Mutating a helical minibinder against a hemerythrin domain protein

Target, a hemerythrin domain-containing protein from Sphingomonas: MDMLTQRLLDIFDGHHRRATAIMTAQRALLAPGSAPDPAAQARHRWELLRVLVEFQIFKHRDIFDPVIRQGDARMAARARVLKAECAELGAEVRAFVAGWSDGSVDRDWDRFRTATLALIAKVERGLAGQRQVLATMVAPPARSPVANGPIR
Starting binder, an 80-residue minibinder: MKEKIESLKEEIKKLYEEMERLFKRFETVMKKAEKVPKNKPDFRKLDREAQRILREAWDVFQEIDKIQEELFELEEKAKE

A model of the two together, with the target as the first chain:
Amino acid sequence: MDMLTQRLLDIFDGHHRRATAIMTAQRALLAPGSAPDPAAQARHRWELLRVLVEFQIFKHRDIFDPVIRQGDARMAARARVLKAECAELGAEVRAFVAGWSDGSVDRDWDRFRTATLALIAKVERGLAGQRQVLATMVAPPARSPVANGPIR
Amino acid sequence: MKEKIESLKEEIKKLYEEMERLFKRFETVMKKAEKVPKNKPDFRKLDREAQRILREAWDVFQEIDKIQEELFELEEKAKE
């Protein structure tokens, strides 16, 4: 693994740890029997959005956009798909945060709890296996004529 | 066409710099909000400010993606 690929994966791991930490903390605040705490929940929604937007920025700027610009056609097509999925998930998180920022958490705690846990699970599923996929995307091509060239 | 491509790259760079400034400001607002009791009017002002900063940051990022797509199209045309 070359130094550029390792540096990108180290940065990815930093973002991933921050995202995991905030989602773990949010699950703890939503544990069964927990009392509503709208101020803590607001702070966690803000921080969740910030952490995920910074993660998305890194992936777009440092992985997807460079691959789209300079990768072979197959890899560029893969990067465009992953970029769109990333943007779509980011838009869902933003809409969630906006939808719960009007004080409704106190009035509808059970619905908020259920929706938040569902969003967290969706983000976790979206992140699952992503390191491996991105590692293959940024790695130098394997030494094989078929693996390096346009197919067909 | 090369002048347009470089202009768009410079615009993207400026937008990322704006994004960084927004996140630094967000950090400052969050630190202030941690020090204020939640039932005080000052907390609500900081809460609304934090939300506004994040909305603005998201809008800046969406603009970056839009310009990046225009840039990809121009760069592909330049190869033809």
């Amino acid at each position: 693994m070359d130094m550029l690929t390792q540096r990108l994966l180290d940065i990815f791991d930093g973002h991933h740890r921050r995202a995991t930490a905030i989602m773990t903390a949010q699950r703890a605040l939503l544990a069964p029997g927990s009392a509503p705490d709208p101020a803590a929940q607001a702070r966690h929604r803000w921080e969740l959005l910030r952490v995920l937007v910074e993660f998305q920025i890194f992936k777009h700027r440092d992985i997807f956009d460079p691959v789209i610009r300079q990768g072979d056609a197959r890899m560029a097509a893969r990067a465009r798909v992953l970029k769109a999925e990333c943007a779509e998930l980011g838009a869902e998180v933003r809409a969630f945060v906006a939808g719960w920022s009007d004080g409704s958490v106190d009035r509808d705690w059970d619905r908020f709890r259920t929706a938040t846990l569902a969003l967290i699970a969706k983000v976790e599923r979206g992140l699952a296996g992503q390191r491996q996929v991105l590692a293959t995307m940024v790695a130098p091509p394997a030494r094989s004529p078929v693996a390096n060239g346009p197919i067909r | 066409m090369k002048e347009k491509i470089e202009s768009l790259k410079e615009e993207i760079k400026k937008l990322y710099e704006e994004m960084e400034r927004l996140f630094k400001r967000f950090e400052t607002v969050m630190k202030k909000a941690e020090k204020v009791p939640k039932n005080k009017p000052d907390f609500r002002k900081l809460d609304r400010e934090a939300q506004r900063i994040l909305r603005e940051a998201w809008d800046v990022f969406q603009e970056i993606d839009k310009i990046q797509e225009e840039l990809f199209e121009l760069e592909e045309k330049a190869k033809e």

Hemerythrin domains are helical bundles best known for binding iron. The site here lies mostly on helices, from Pro38 to Asp106 of the target. Trp46, Leu49, Val53 and Ile57 offer it greasy surface, while Arg43, Arg50, Arg69, Arg80, Lys83 and Arg94 make much of the rest positively charged. Target Asp65 is one of the few acids.

The binder is two helices joined by a loop. In the starting model, Phe23 and Phe26 on helix 1 and Leu54 and Trp58 on helix 2 covered the greasy part. Binder acids Glu27, Asp59, Glu69 and Glu75 paired with target bases. Every structure and ranking below is a computer model's opinion of the interface, and nothing was measured at the bench. Each mutant is compared with its parent, the best design up to that point.

The first mutant carried E69R and L71V, both on helix 2, and ranked far worse than the parent. Glu69 had formed salt bridges with target Arg80 and Lys83, while Leu71 only grazed Arg69. With both mutations in place, the model could not settle on a placement for the binder. An arginine at position 69 would bring positive charge towards two bases, which probably hurt, though the pair was never separated. The parent stayed.

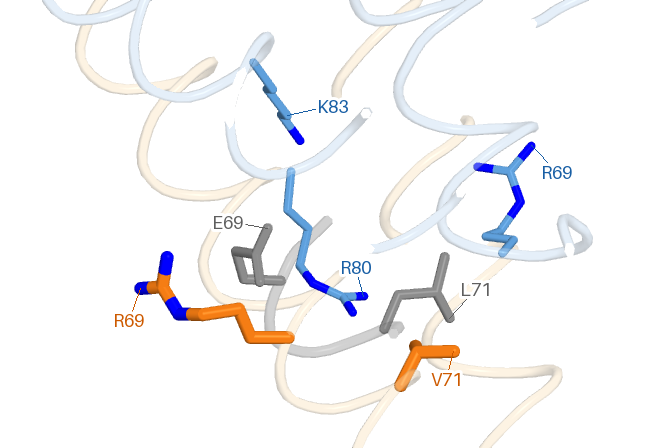
E69R and L71V in close-up, with the old side chains in gray, the new ones in orange and the target's Arg69, Arg80 and Lys83 in blue. Here and below, any dashes link polar atoms that lie close in one sampled model; the discussion ignores those that don't recur across predictions.

Next came E69N alone, and it was predicted to weaken binding. Asparagine is close to glutamate in size but carries no charge. Both salt bridges disappeared, leaving a faint touch on target Lys83. Elsewhere, Met30 lost its contact with Arg43 and binder Asp65 its hydrogen bond to His60. The missing negative charge is the likeliest reason, and the parent was kept.

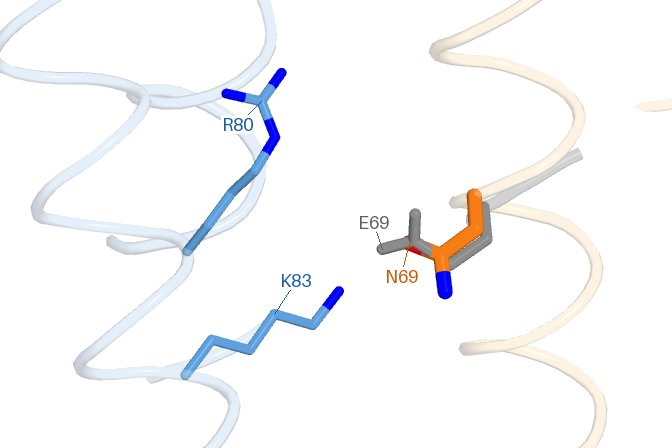
E69N in close-up, with the target's Arg80 and Lys83.

F72L, near the end of helix 2, ranked worse. Phe72 had packed against target Asp65, Ile68 and Arg69. Leucine still reached Ile68 and Arg69 but lost Asp65, and neighboring Glu75 no longer packed against Arg69. Leucine is greasy too, so the loss probably reflects its smaller, non-aromatic side chain. The parent did not change.

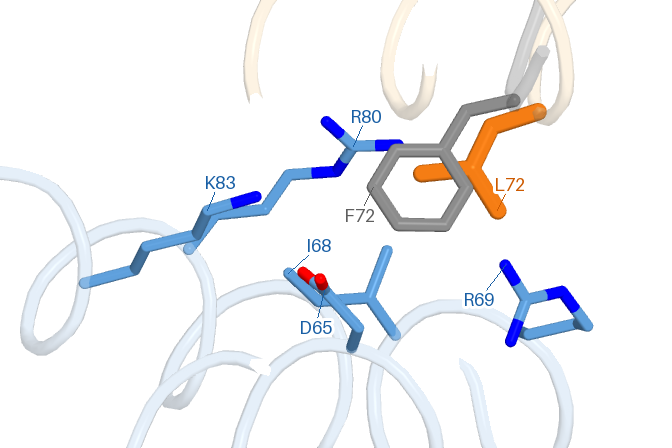
F72L in close-up, with the target's Asp65, Ile68, Arg69, Arg80 and Lys83.

F43R and E69S, at opposite ends of helix 2's contact surface, were tried together, and computed binding went down by a large margin. Phe43 had rested on target Ala39, and Glu69 had held Arg80 and Lys83. The mutant gave no trustworthy placement, so its new contacts cannot be read. It swapped a greasy ring for a charge and removed an acid facing two bases; either could have done the harm. The parent was retained.

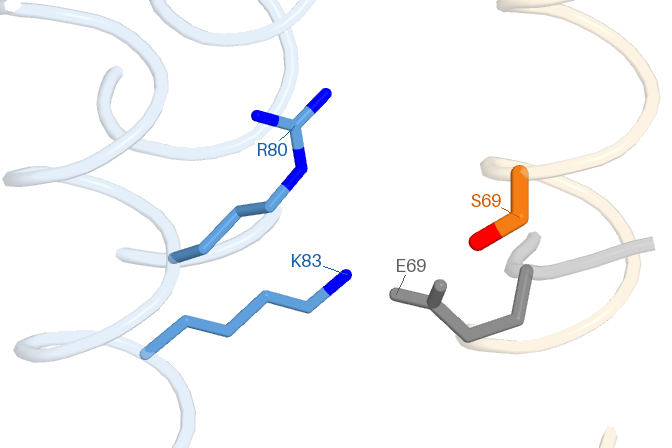
The E69S half of the double mutant in close-up, with the target's Arg80 and Lys83.

Q68E, on helix 2, ranked far lower. Gln68 had packed against target Asp65 and hydrogen-bonded to Arg69. Glutamate turned that hydrogen bond into a salt bridge, but it also set a negative charge near Asp65. Two other salt bridges vanished, Asp59 with Arg94 and Glu69 with Lys83. Repulsion from Asp65 may have outweighed the new pairing with Arg69. The parent carried on.

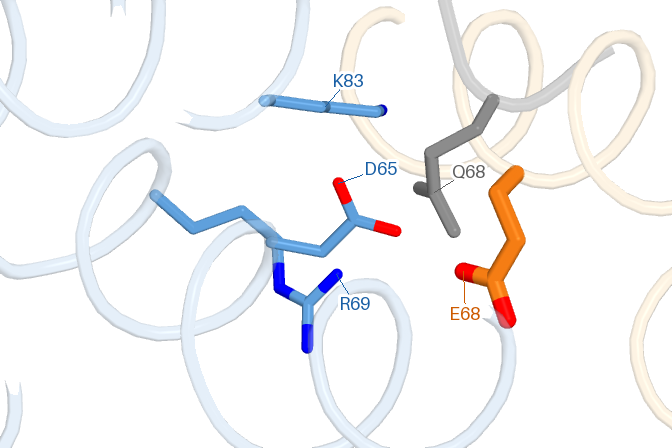
Q68E in close-up, with the target's Asp65, Arg69 and Lys83.

A triple mutant joined D59M, E75T and K79G, all on helix 2, and was predicted to bind far more weakly. Asp59 had paired with target Arg94 and Glu75 with Arg69, while Lys79 merely brushed Arg69. The model lost confidence in where the binder sat. Removing two acids that faced arginines is a plausible cause, but the three mutations cannot be told apart. The parent remained in place.

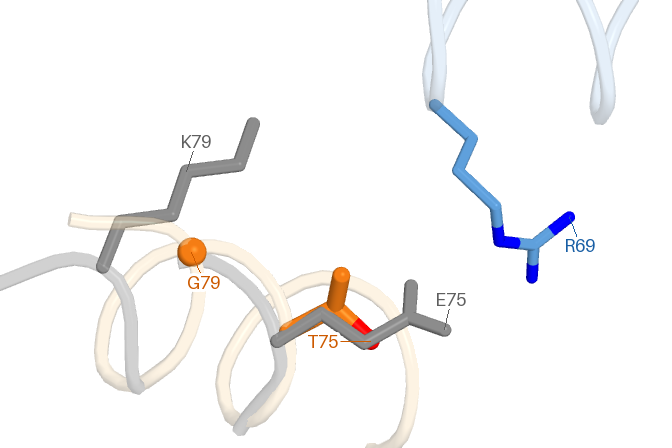
E75T and K79G in close-up, with the mutant laid onto the earlier design's pose and the target's Arg69 shown.

Y16E, on helix 1, was predicted to diminish binding severely. Tyr16 had packed against target Ile57 and Arg61. Glutamate could in principle attract Arg61, yet no dependable placement emerged. It offers no aromatic ring to cover Ile57, which may be why it fell so far. The parent was unchanged.

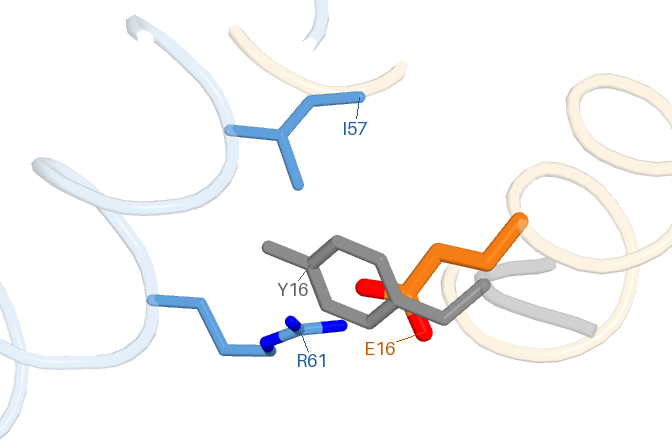
Y16E in close-up, with the target's Ile57 and Arg61.

F72Q returned to the phenylalanine near the end of helix 2, and the mutant ranked far worse. The ring's contacts with target Asp65, Ile68 and Arg69 could not be traced in the mutant, whose placement was uncertain. Glutamine is polar and has no ring, so it probably suits the greasy contact with Ile68 poorly. The parent kept its phenylalanine.

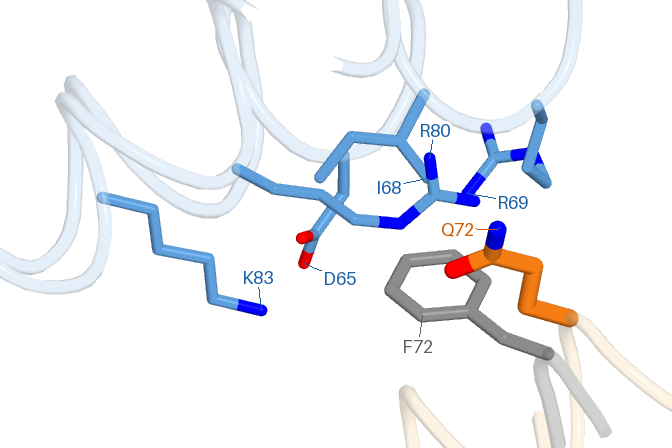
F72Q in close-up, with the target's Asp65, Ile68, Arg69, Arg80 and Lys83.

Q62L, on helix 2, ranked better and became the new parent. Neither glutamine nor leucine held a steady contact with the target at this position. Elsewhere, binder Asp47 gained a salt bridge with target Arg45, while Gln68 lost its hydrogen bond to Arg69. The added salt bridge may have helped, but the contacts do not really explain how a change at position 62 produced the gain.

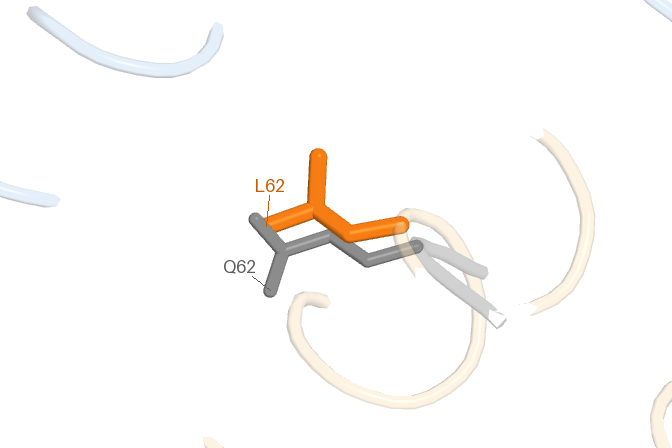
Q62L in close-up, where no target residue is near enough to be drawn.

F72L was then tested in the new parent, now with Leu62, and ranked far worse. As before, Phe72 touched target Asp65, Ile68 and Arg69, and leucine kept only the last two. The smaller side chain again seems the likeliest reason, although the contacts do not show why the drop was larger this time. The parent stayed as it was.

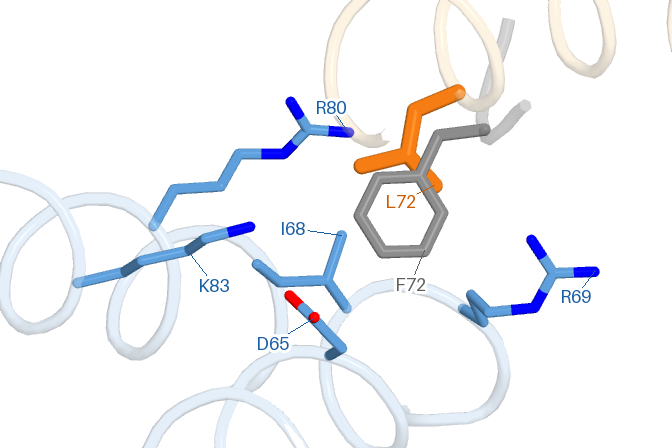
F72L in the Leu62 background, in close-up with the target's Asp65, Ile68, Arg69, Arg80 and Lys83.

R55Y, Q68M and F72L, all on helix 2, were combined, and computed binding went down. Arg55 had packed on target Ala98 but sat near the like-charged Arg94; tyrosine packed on both. Met68 kept the contact with Asp65, and Leu72 lost it. Binder Lys9 also came close to target Arg69, placing two positive charges together. The smaller residue at 72 may have contributed, but the trio hides each mutation's share. The parent was not replaced.

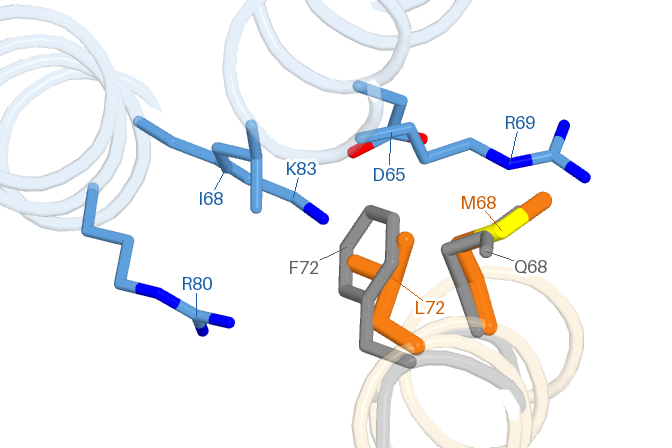
Q68M and F72L from the triple mutant in close-up, with the target's Asp65, Ile68, Arg69, Arg80 and Lys83.

E34M, at the end of helix 1, was paired with E69N on helix 2, and the double mutant ranked far lower. Glu34 had no steady contact in this parent, and methionine only skimmed target Arg43. At position 69, a salt bridge with Lys83 became a hydrogen bond to the same lysine. Gln68 also regained its hydrogen bond to Arg69. Losing the charge at 69 is a reasonable suspect, but the modest contact changes do not account for so large a drop. The parent held.

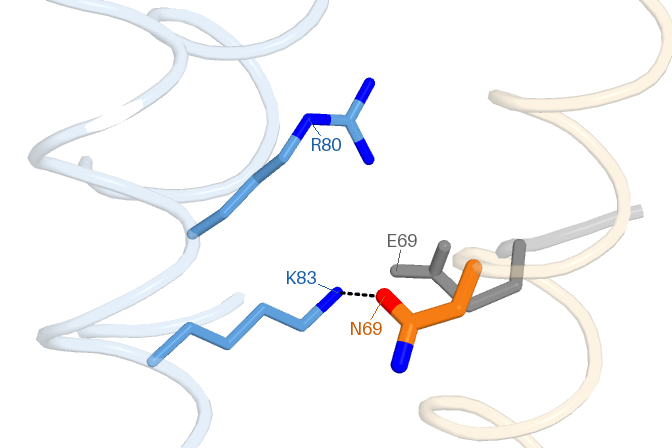
The E69N half of the double mutant in close-up, with the target's Arg80 and Lys83.

F23R, in the middle of helix 1, was predicted to weaken binding greatly. Phe23 had packed against target Arg50, Val53, Glu54 and Ile57. The whole binder shifted in the mutant, and Arg23 packed on Trp46 instead. Asp47 lost its hydrogen bond to Trp46, and Phe61 its contact with Gln56. A charged side chain is probably a poor replacement for a ring beside Val53 and Ile57. The parent was kept.

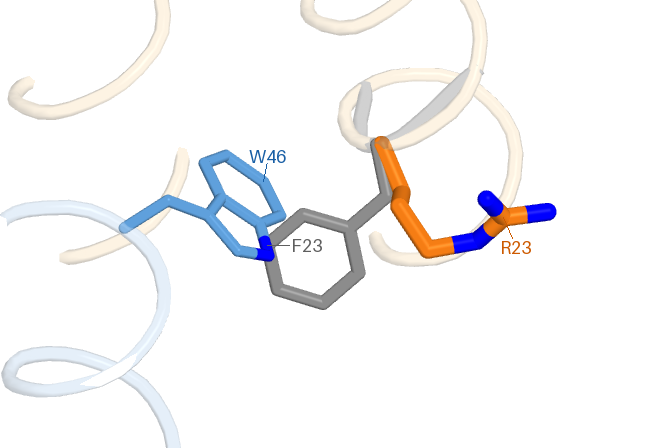
F23R in close-up, with the old binder laid onto the new pose and the target's Trp46 shown.

R44G, L46R and L54A, all on helix 2, went in together, and the mutant ranked far worse. Arg44 had paired with target Asp106, Leu46 had lightly touched Trp46, and Leu54 had packed against Trp46, Leu49 and Arg50. No reliable placement came back. Losing a charge partner and trimming a greasy side chain could both have hurt, and the data cannot divide the blame. The parent stood.

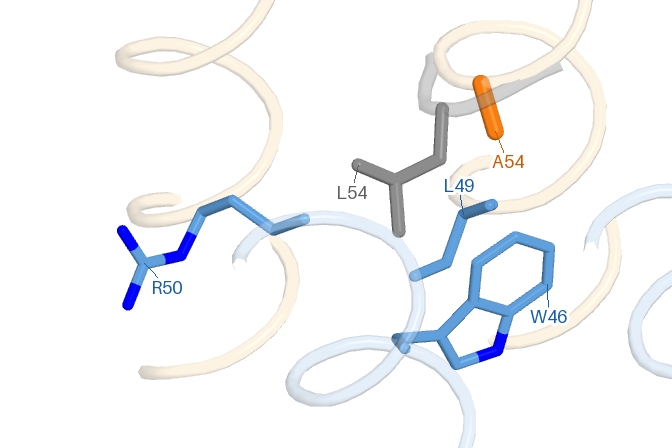
The L54A part of the triple mutant in close-up, with the target's Trp46, Leu49 and Arg50.

R48K, on helix 2, left computed binding about the same. Neither side chain made a steady contact with the target. Swapping one positively charged residue for another, away from the interface, would be expected to matter little. The parent was not updated, so Arg48 remained.

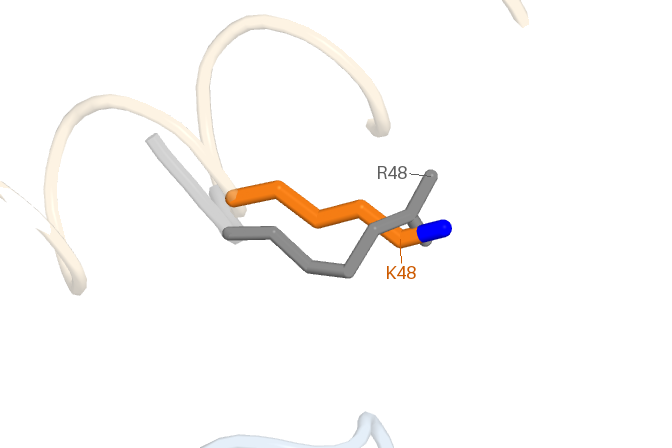
R48K in close-up, where no target residue is near enough to be drawn.

F26L on helix 1 and P37K in the loop were made together, and the pair ranked better, becoming the new parent. Phe26 had packed on target Trp46 and Arg50; leucine kept only Arg50. Position 37 had no steady contact before or after. Meanwhile, the backbone of binder Ala33 gained a hydrogen bond to Arg43, and Gln51 gained one to Arg45. Those polar contacts may have repaid the lost packing, but neither mutation can claim the gain alone.

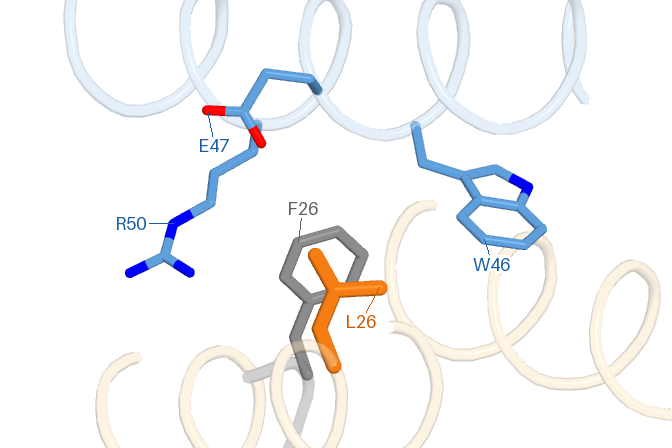
F26L in close-up, with the target's Trp46, Glu47 and Arg50.

E34M on helix 1 joined F61I and D65I on helix 2, and this triple mutant was predicted to strengthen binding; it was carried forward. Met34 packed on target Arg43 and Trp46, where Glu34 had barely reached Arg43. Ile61 kept Val53 and Ile57 but gave up Gln56 and His60. Binder Asp65 had paired with Lys83 and hydrogen-bonded to His60, but it also sat near the target's own Asp65; Ile65 packed on His60 and Ala87 instead. Relief of that like-charge clash, together with more greasy contact, may explain the gain, though the three shares are unknown.

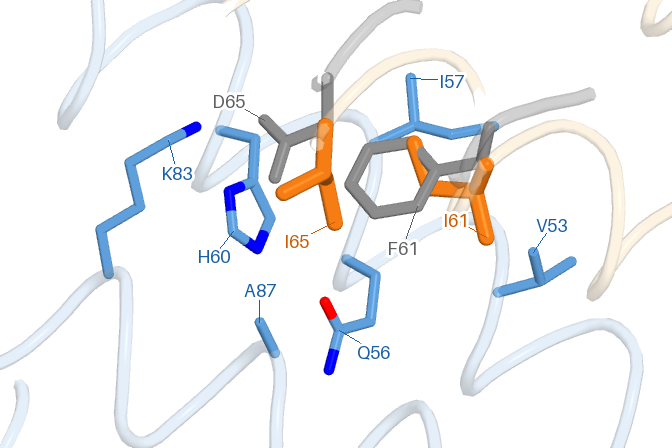
F61I and D65I in close-up, with the target's Val53, Gln56, Ile57, His60, Lys83 and Ala87.

That mutant was the best design overall. It carries F26L, E34M, P37K, F61I, Q62L and D65I, and it ranked far better than the starting binder, with a confidently predicted interface.

Final binder: MKEKIESLKEEIKKLYEEMERLFKRLETVMKKAMKVKKNKPDFRKLDREAQRILREAWDVILEIIKIQEELFELEEKAKE

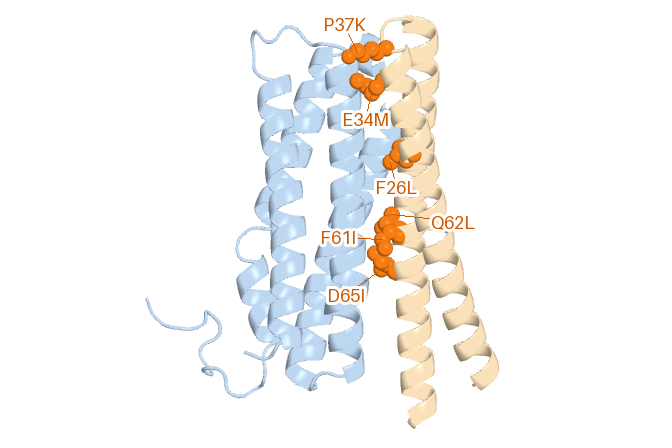
The whole final complex, with the target in pale blue, the binder in pale orange and the side chains that differ from the start as orange spheres.

The predictions favor a binder that covers the target's greasy strip and answers the bases around it with acids. On helix 1, position 23 calls for a large greasy side chain against Val53 and Ile57, and arginine there ranked far worse. Position 16 favors tyrosine over glutamate. Leucine at 26 and methionine at 34 both appear in the best design, but each arrived with other mutations, and methionine at 34 also appeared in a losing pair.

On helix 2, Trp58 spans Leu52, Val53, Gln56 and Val93 in the final model, and Leu54 covers Trp46 and Leu49. Trp58 was never varied, and Leu54 only within a group, so their importance is inferred from contacts. Position 72 has the clearest support: phenylalanine outranked glutamine once and leucine in every test, including one combination.

Charge matters just as much. Position 69 wants an acid facing Arg80 and Lys83: asparagine alone ranked worse, and arginine, serine and asparagine also lost in combinations. Asp59 opposite Arg94 and Glu75 opposite Arg69 look worth keeping, though they were only changed together.

Above all, avoid placing acids beside the target's Asp65. Glutamate at 68 ranked far worse even with a new salt bridge, and replacing the binder's own Asp65 with isoleucine was part of a winning trio. Avoid, too, bringing positive charge towards the target's many bases, or trading a well-packed ring for a polar side chain.